# Designing an antibody Fv against a Bacteroides Arm domain

The target is an Arm DNA-binding domain-containing protein from Bacteroides.

Target sequence: MSKVNFVLLRLKQKKQDMITSVKLMLNKSRILNNGSYPLVFQVIHNRRKKLLYTGYRVKEEVFDELEGKIMNGVSSTFTATEVVKMNRELRKMRNRIDTRIRQLER

Starting Fv, numbered sequentially along each chain: VH: QVQLQQPGAELVKPGASVKLSCKASGYTFTDYDMHWVKQRPGRGLEWIGRIDPEDGDTAYNEKFKSKATLQVDKPSSTAYMQLSSLTSEDSAVYYCARGGKKSPDEIDYWGQGTTLTVSS VL: QAVVTQESALTTSPGETVTLTCRSSTGAGAAPQLANWVQEKPDHLFTGLIGGTDDRLPGVPARFSGSLIGDKAALTITGGQTEDEAIYFCALLVFGSYVFGGGTKLTVL

All structures and outcomes here are computed predictions, not measurements, and may not reflect real binding.

## The heavy-chain loops and light-chain positions 34 and 93

Problem 1. What does heavy-chain p.Asp57Asn do to the predicted strength of the complex?

Solution. It weakens it. Asp57, in CDR-H2, has no stable contact with the target, and the variant cannot be placed reliably, so contacts do not explain the loss.

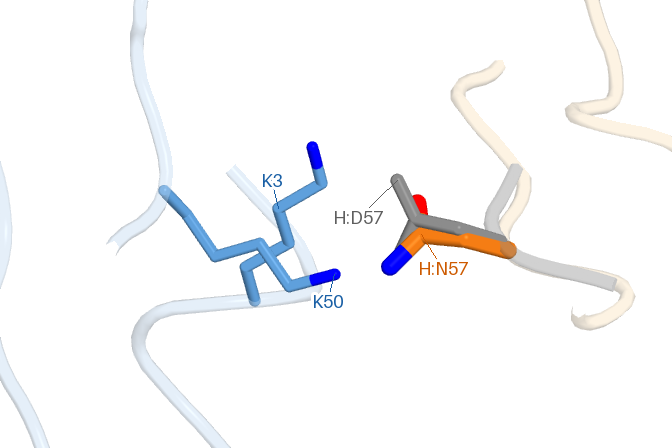
Heavy-chain p.Asp57Asn on the earlier pose, with the old side chain gray, the new one orange, and target Lys3 and Lys50 blue. Dashes in these pictures mark polar contacts in a single prediction; only those that persist from model to model count as bonds in the text.

Problem 2. Is light-chain p.Leu34Glu with p.Leu93Ile enhancing, neutral or detrimental for modelled affinity?

Solution. Detrimental. Leu34 in CDR-L1 lies against target Gly55, Tyr56 and Arg57, sharing a backbone hydrogen bond with Gly55, while Leu93 in CDR-L3 rests on target Tyr53. The variant has no dependable pose. Burying a charge may be costly, but neither mutation is tested alone.

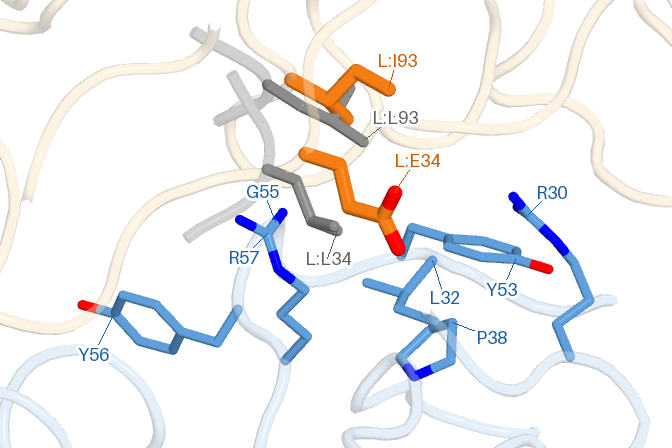
Light-chain p.Leu34Glu and p.Leu93Ile with target Tyr53, Gly55, Tyr56 and Arg57.

Problem 3. What do heavy-chain p.Ser103Asn and light-chain p.Leu93Glu do to expected affinity?

Solution. They lower it. Ser103 in CDR-H3 originally touches target Arg30, and the new contacts are uncertain. A carboxylate plausibly suits the ring of target Tyr53 less well than leucine does.

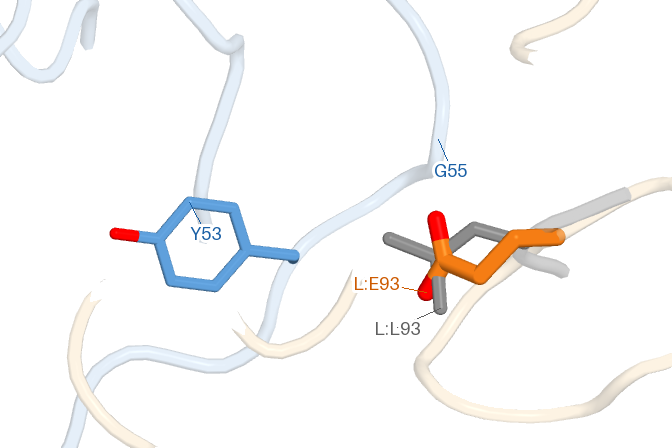
Light-chain p.Leu93Glu with target Tyr53 and Gly55.

Problem 4. What do heavy-chain p.Ser103Met and light-chain p.Leu93Ser do to the computed strength of the complex?

Solution. They weaken it, and no clear pose emerges. Methionine may crowd target Arg30, or serine may offer target Tyr53 too little nonpolar surface. The starting design remains the running best.

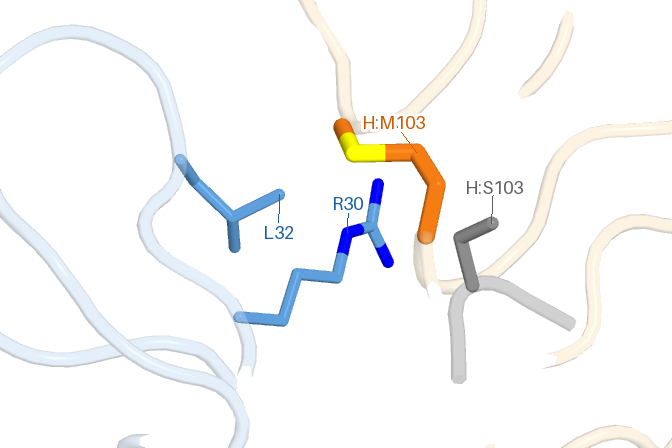
Heavy-chain p.Ser103Met on the earlier pose, with target Arg30 and Leu32.

## CDR-L1 and the target's helical surface

Problem 5. How does light-chain p.Ala28Ile with p.Gln33His rate for predicted affinity: enhancing, neutral or detrimental?

Solution. Enhancing, and both mutations enter the running best. Ala28 only grazes target Lys85 and Glu89, whereas Ile28 nestles against target Tyr56, Lys85 and Met86. His33 keeps glutamine's contact with target Tyr56 but loses Phe78. Light-chain Pro32 and Thr53 also gain hydrogen bonds to target Arg57. Fuller hydrophobic packing is a likely reason, although the credit belongs to the pair.

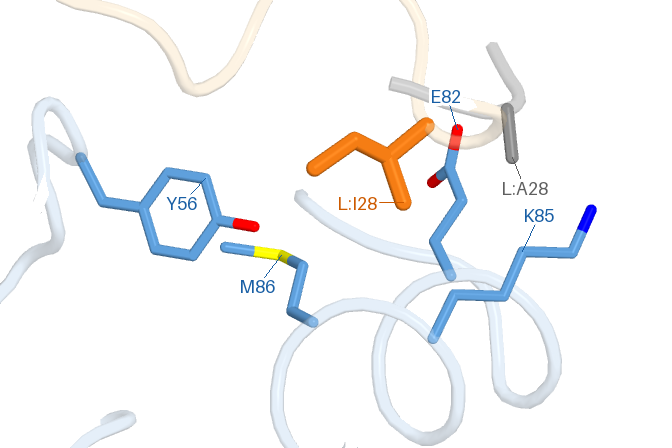
Light-chain p.Ala28Ile on the new pose, with target Tyr56, Glu82, Lys85 and Met86.

## Around the target's Lys50 to Tyr53 strand

Problem 6. What do heavy-chain p.Asp55Asn and light-chain p.Phe95Glu do to modelled affinity?

Solution. They lower it sharply. Asp55 forms a salt bridge with target Lys50. Phe95 presses against target Met93, Arg96 and Ile97 and bonds to the backbone of Thr54. The variant's placement is unresolved, but removing a charge pair and putting a charge on a largely nonpolar patch could both hurt.

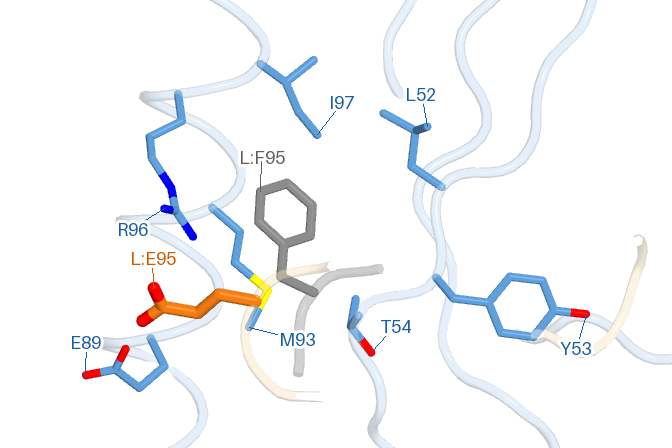
Light-chain p.Phe95Glu on the earlier pose, with target Thr54, Met93, Arg96 and Ile97.

Problem 7. What does heavy-chain p.Pro104Ile do to the expected strength of the complex?

Solution. It weakens it greatly. Pro104 sits against target Tyr53, and the variant yields no trustworthy pose. Since isoleucine is also nonpolar, proline's compact ring or its restraint of CDR-H3 probably matters.

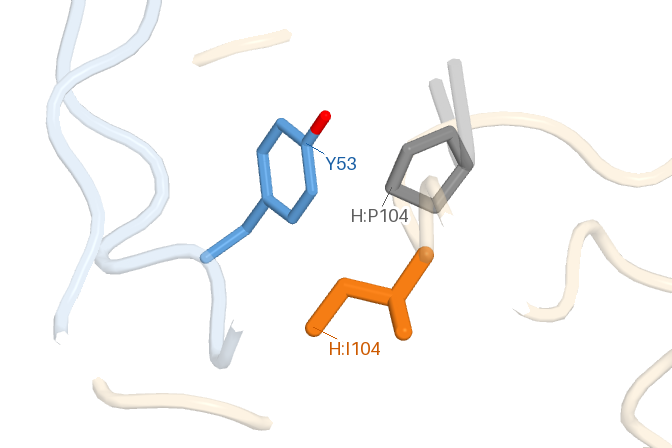
Heavy-chain p.Pro104Ile with target Tyr53.

Problem 8. Is light-chain p.Gly96Glu enhancing, neutral or detrimental for computed affinity?

Solution. Enhancing, so it joins the running best. In CDR-L3, Glu96 keeps glycine's backbone pairing with target Tyr53, adds another hydrogen bond to that backbone and leans on target Leu52. These gains seem to outweigh a lost salt bridge between heavy-chain Asp52 and target Lys50.

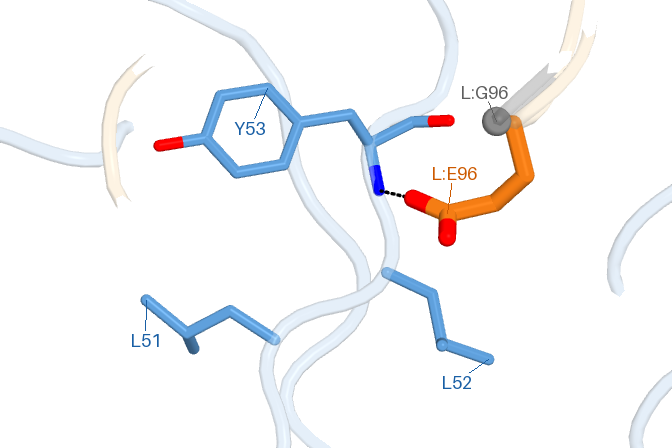
Light-chain p.Gly96Glu with target Leu51, Leu52 and Tyr53.

Problem 9. What do light-chain p.Pro32Asp and p.Phe95Asn do to predicted affinity?

Solution. They lower it steeply, and the binder docks differently. Pro32 originally contacts target Tyr56, Phe78, Met86 and the Arg57 backbone, whereas Asp32 merely brushes target Asn72. Asn95 trades phenylalanine's helical patch for a hydrogen bond to target Lys69. Losing two nonpolar anchors plausibly unseats the binder.

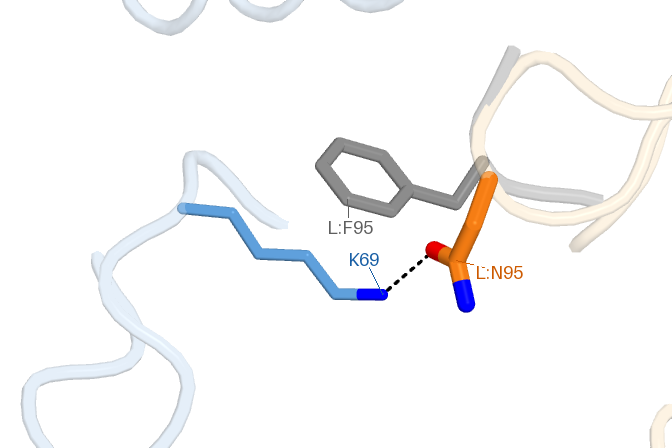
Light-chain p.Phe95Asn on the new pose, with target Lys69.

## Near target Glu82 and Arg30

Problem 10. What do light-chain p.Gly29Ala and p.Ser97Gly do to the modelled strength of the complex?

Solution. They weaken it. Neither original residue has a lasting target contact, nor does Gly97. Ala29 gains a backbone hydrogen bond to target Glu82, but light-chain Ile28 leaves target Lys85, light-chain Glu96 loses its extra bond to target Tyr53, and heavy-chain Ser103 leaves target Arg30. The loops may have shifted unfavorably.

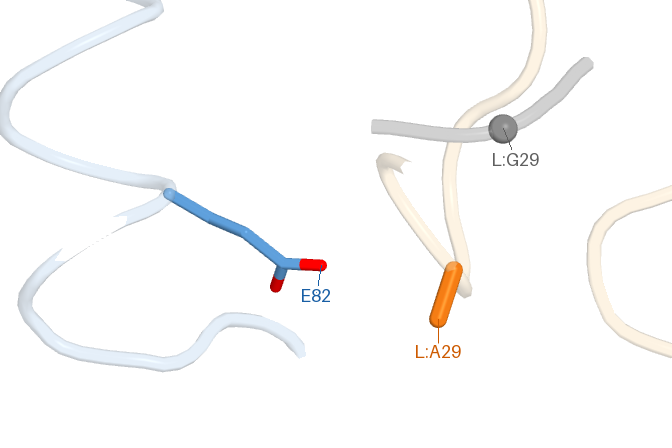
Light-chain p.Gly29Ala on the new pose, with target Glu82.

Problem 11. Is heavy-chain p.Glu106Arg with light-chain p.Ser97Gly enhancing, neutral or detrimental for expected affinity?

Solution. Neutral, and neither is kept. Neither new residue holds a target contact. Heavy-chain positions 105 and 106 lose their salt bridges to target Arg30, and heavy-chain Arg50 approaches the like-charged target Arg100. In possible compensation, heavy-chain Asp52 pairs with target Lys50 and heavy-chain Asp105 settles against target Tyr53.

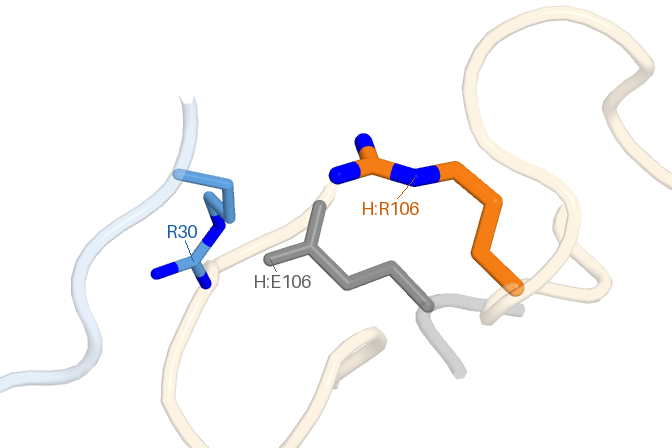
Heavy-chain p.Glu106Arg with target Arg30.

Problem 12. What does light-chain p.Gly29Ala alone do to computed affinity?

Solution. It lowers it. Ala29 only skims target Glu82, so contacts explain little. CDR-L1 may need glycine's backbone freedom, which could also account for round 10.

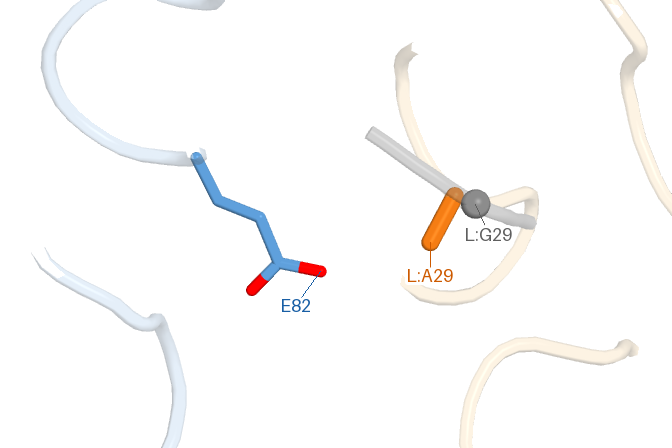
Light-chain p.Gly29Ala with target Glu82.

Problem 13. What does heavy-chain p.Glu106Arg alone do to the predicted strength of the complex?

Solution. Nothing notable, and the running best stands. A salt bridge to target Arg30 gives way to neighboring positive charges, perhaps offset as heavy-chain Asp52 again pairs with target Lys50. Comparison with round 11 suggests that light-chain p.Ser97Gly matters little.

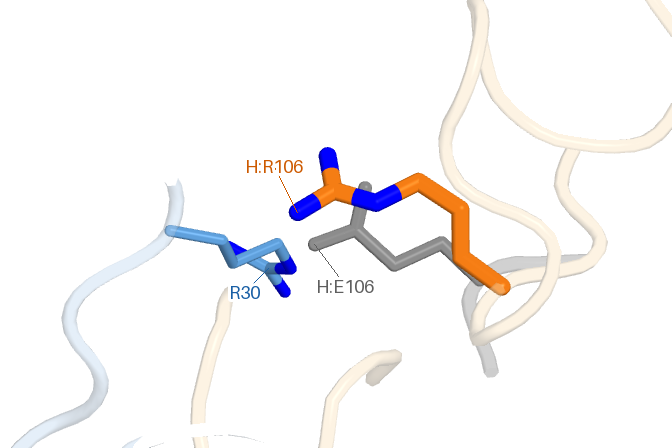
Heavy-chain p.Glu106Arg beside target Arg30.

## Around target Tyr53 and Tyr56

Problem 14. Is heavy-chain p.Pro104Ala with light-chain p.Leu93Lys enhancing, neutral or detrimental for modelled affinity?

Solution. Strongly detrimental. Ala104 still touches target Tyr53, but Lys93 loses that ring and keeps only target Gly55. Heavy-chain Ser103 and Glu106 also let go of target Arg30. A looser CDR-H3, a poorly placed charge or both may be responsible.

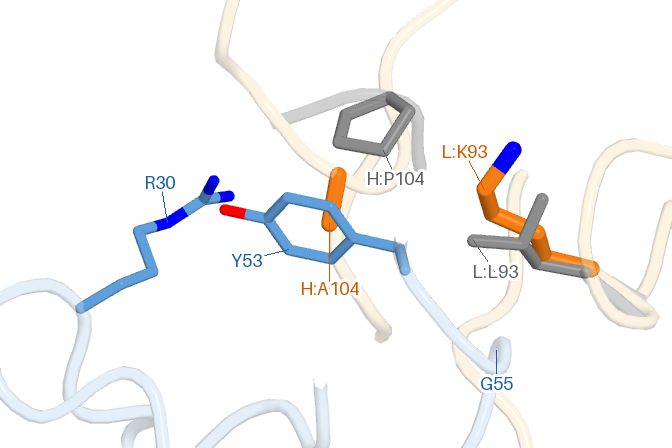
Light-chain p.Leu93Lys and heavy-chain p.Pro104Ala with target Arg30, Tyr53 and Gly55.

Problem 15. What do light-chain p.Ile28Ala and p.Leu93Ile do to expected affinity?

Solution. They lower it. Ala28 gives up target Tyr56, Lys85 and Met86 for a faint touch on Glu82. Ile93 keeps target Gly55 but loses Tyr53, suggesting that shape matters alongside hydrophobicity. New heavy-chain salt bridges to target Arg48 and Lys50 appear, while a light-chain bridge to target Arg57 breaks.

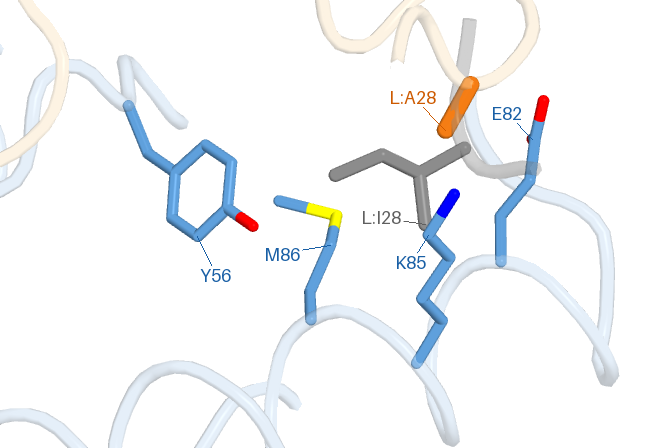
Light-chain p.Ile28Ala with target Tyr56, Glu82, Lys85 and Met86.

Problem 16. What do heavy-chain p.Lys102Glu and light-chain p.Gly27Leu do to the computed strength of the complex?

Solution. They strengthen it, and both join the running best. Glu102 keeps lysine's backbone hydrogen bond to target Tyr53, and Leu27, like glycine, hardly reaches target Lys85. Heavy-chain Asp52 regains target Lys50, while light-chain Pro32 loses target Tyr56 and Met86. These contacts do not clearly explain the gain. The charge reversal may suit this basic surface, but neither mutation is isolated.

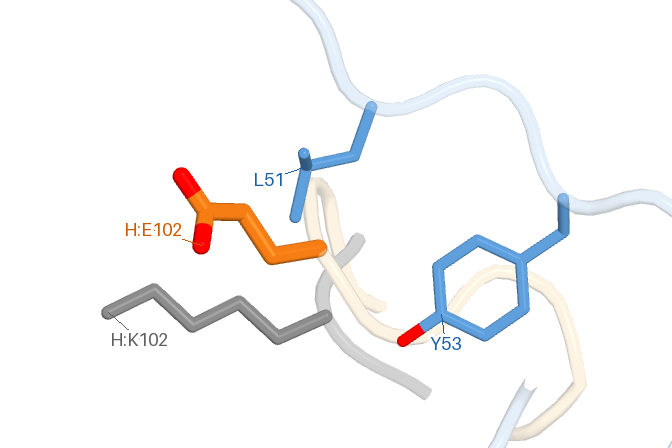
Heavy-chain p.Lys102Glu with target Leu51 and Tyr53.

Problem 17. Is heavy-chain p.Ser103Asp with light-chain p.Pro32Tyr enhancing, neutral or detrimental for predicted affinity?

Solution. Detrimental. Asp103 rests against target Arg30, which serine now only grazes. Tyr32 keeps proline's contacts with target Arg57 and Phe78, adding Met86 and a hydrogen bond to the Thr77 backbone. The added contacts leave the decline unexplained, though losing proline's rigidity could be a cost.

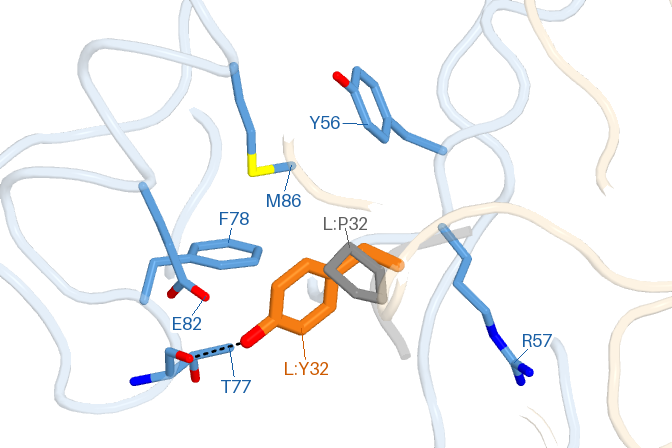
Light-chain p.Pro32Tyr with target Arg57, Thr77, Phe78 and Met86.

## The whole interface

The overall best comes from round 16 and carries heavy-chain p.Lys102Glu with light-chain p.Gly27Leu, p.Ala28Ile, p.Gln33His and p.Gly96Glu. It is predicted to be far better than the starting design, with moderate confidence in its interface.

Final Fv: VH: QVQLQQPGAELVKPGASVKLSCKASGYTFTDYDMHWVKQRPGRGLEWIGRIDPEDGDTAYNEKFKSKATLQVDKPSSTAYMQLSSLTSEDSAVYYCARGGKESPDEIDYWGQGTTLTVSS VL: QAVVTQESALTTSPGETVTLTCRSSTLIGAAPHLANWVQEKPDHLFTGLIGGTDDRLPGVPARFSGSLIGDKAALTITGGQTEDEAIYFCALLVFESYVFGGGTKLTVL

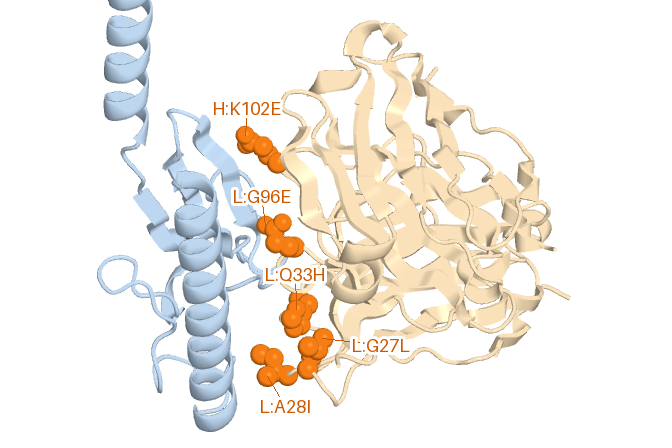
The final complex, with the target pale blue, the binder pale orange and the side chains that differ from the start as orange spheres.

The predictions favor close nonpolar packing and backbone hydrogen bonds along target Tyr53 to Arg57, supplied by heavy-chain Pro104 and light-chain Pro32, Leu34 and Leu93. On the target's helical surface, they favor aromatic light-chain Phe95 and a substantial hydrophobic side chain at light-chain position 28, introduced together with His33. Glutamate is preferred to glycine at light-chain position 96, although it is not among the final model's main contacts.

Around this core, the models pair acidic side chains with basic ones: heavy-chain Asp52 and Asp55 with target Lys50, heavy-chain Asp105 and Glu106 with target Arg30, and light-chain Asp54 with target Arg57. Heavy-chain Glu102 fits that trend, though heavy-chain position 106 tolerates a charge reversal.

The predictions argue against replacing heavy-chain Pro104 or Asp57, or light-chain Gly29. On evidence from paired mutations only, they also disfavor polar replacements for light-chain Phe95 or Leu34, and every tested change to light-chain Leu93 or Pro32, even one that adds contacts.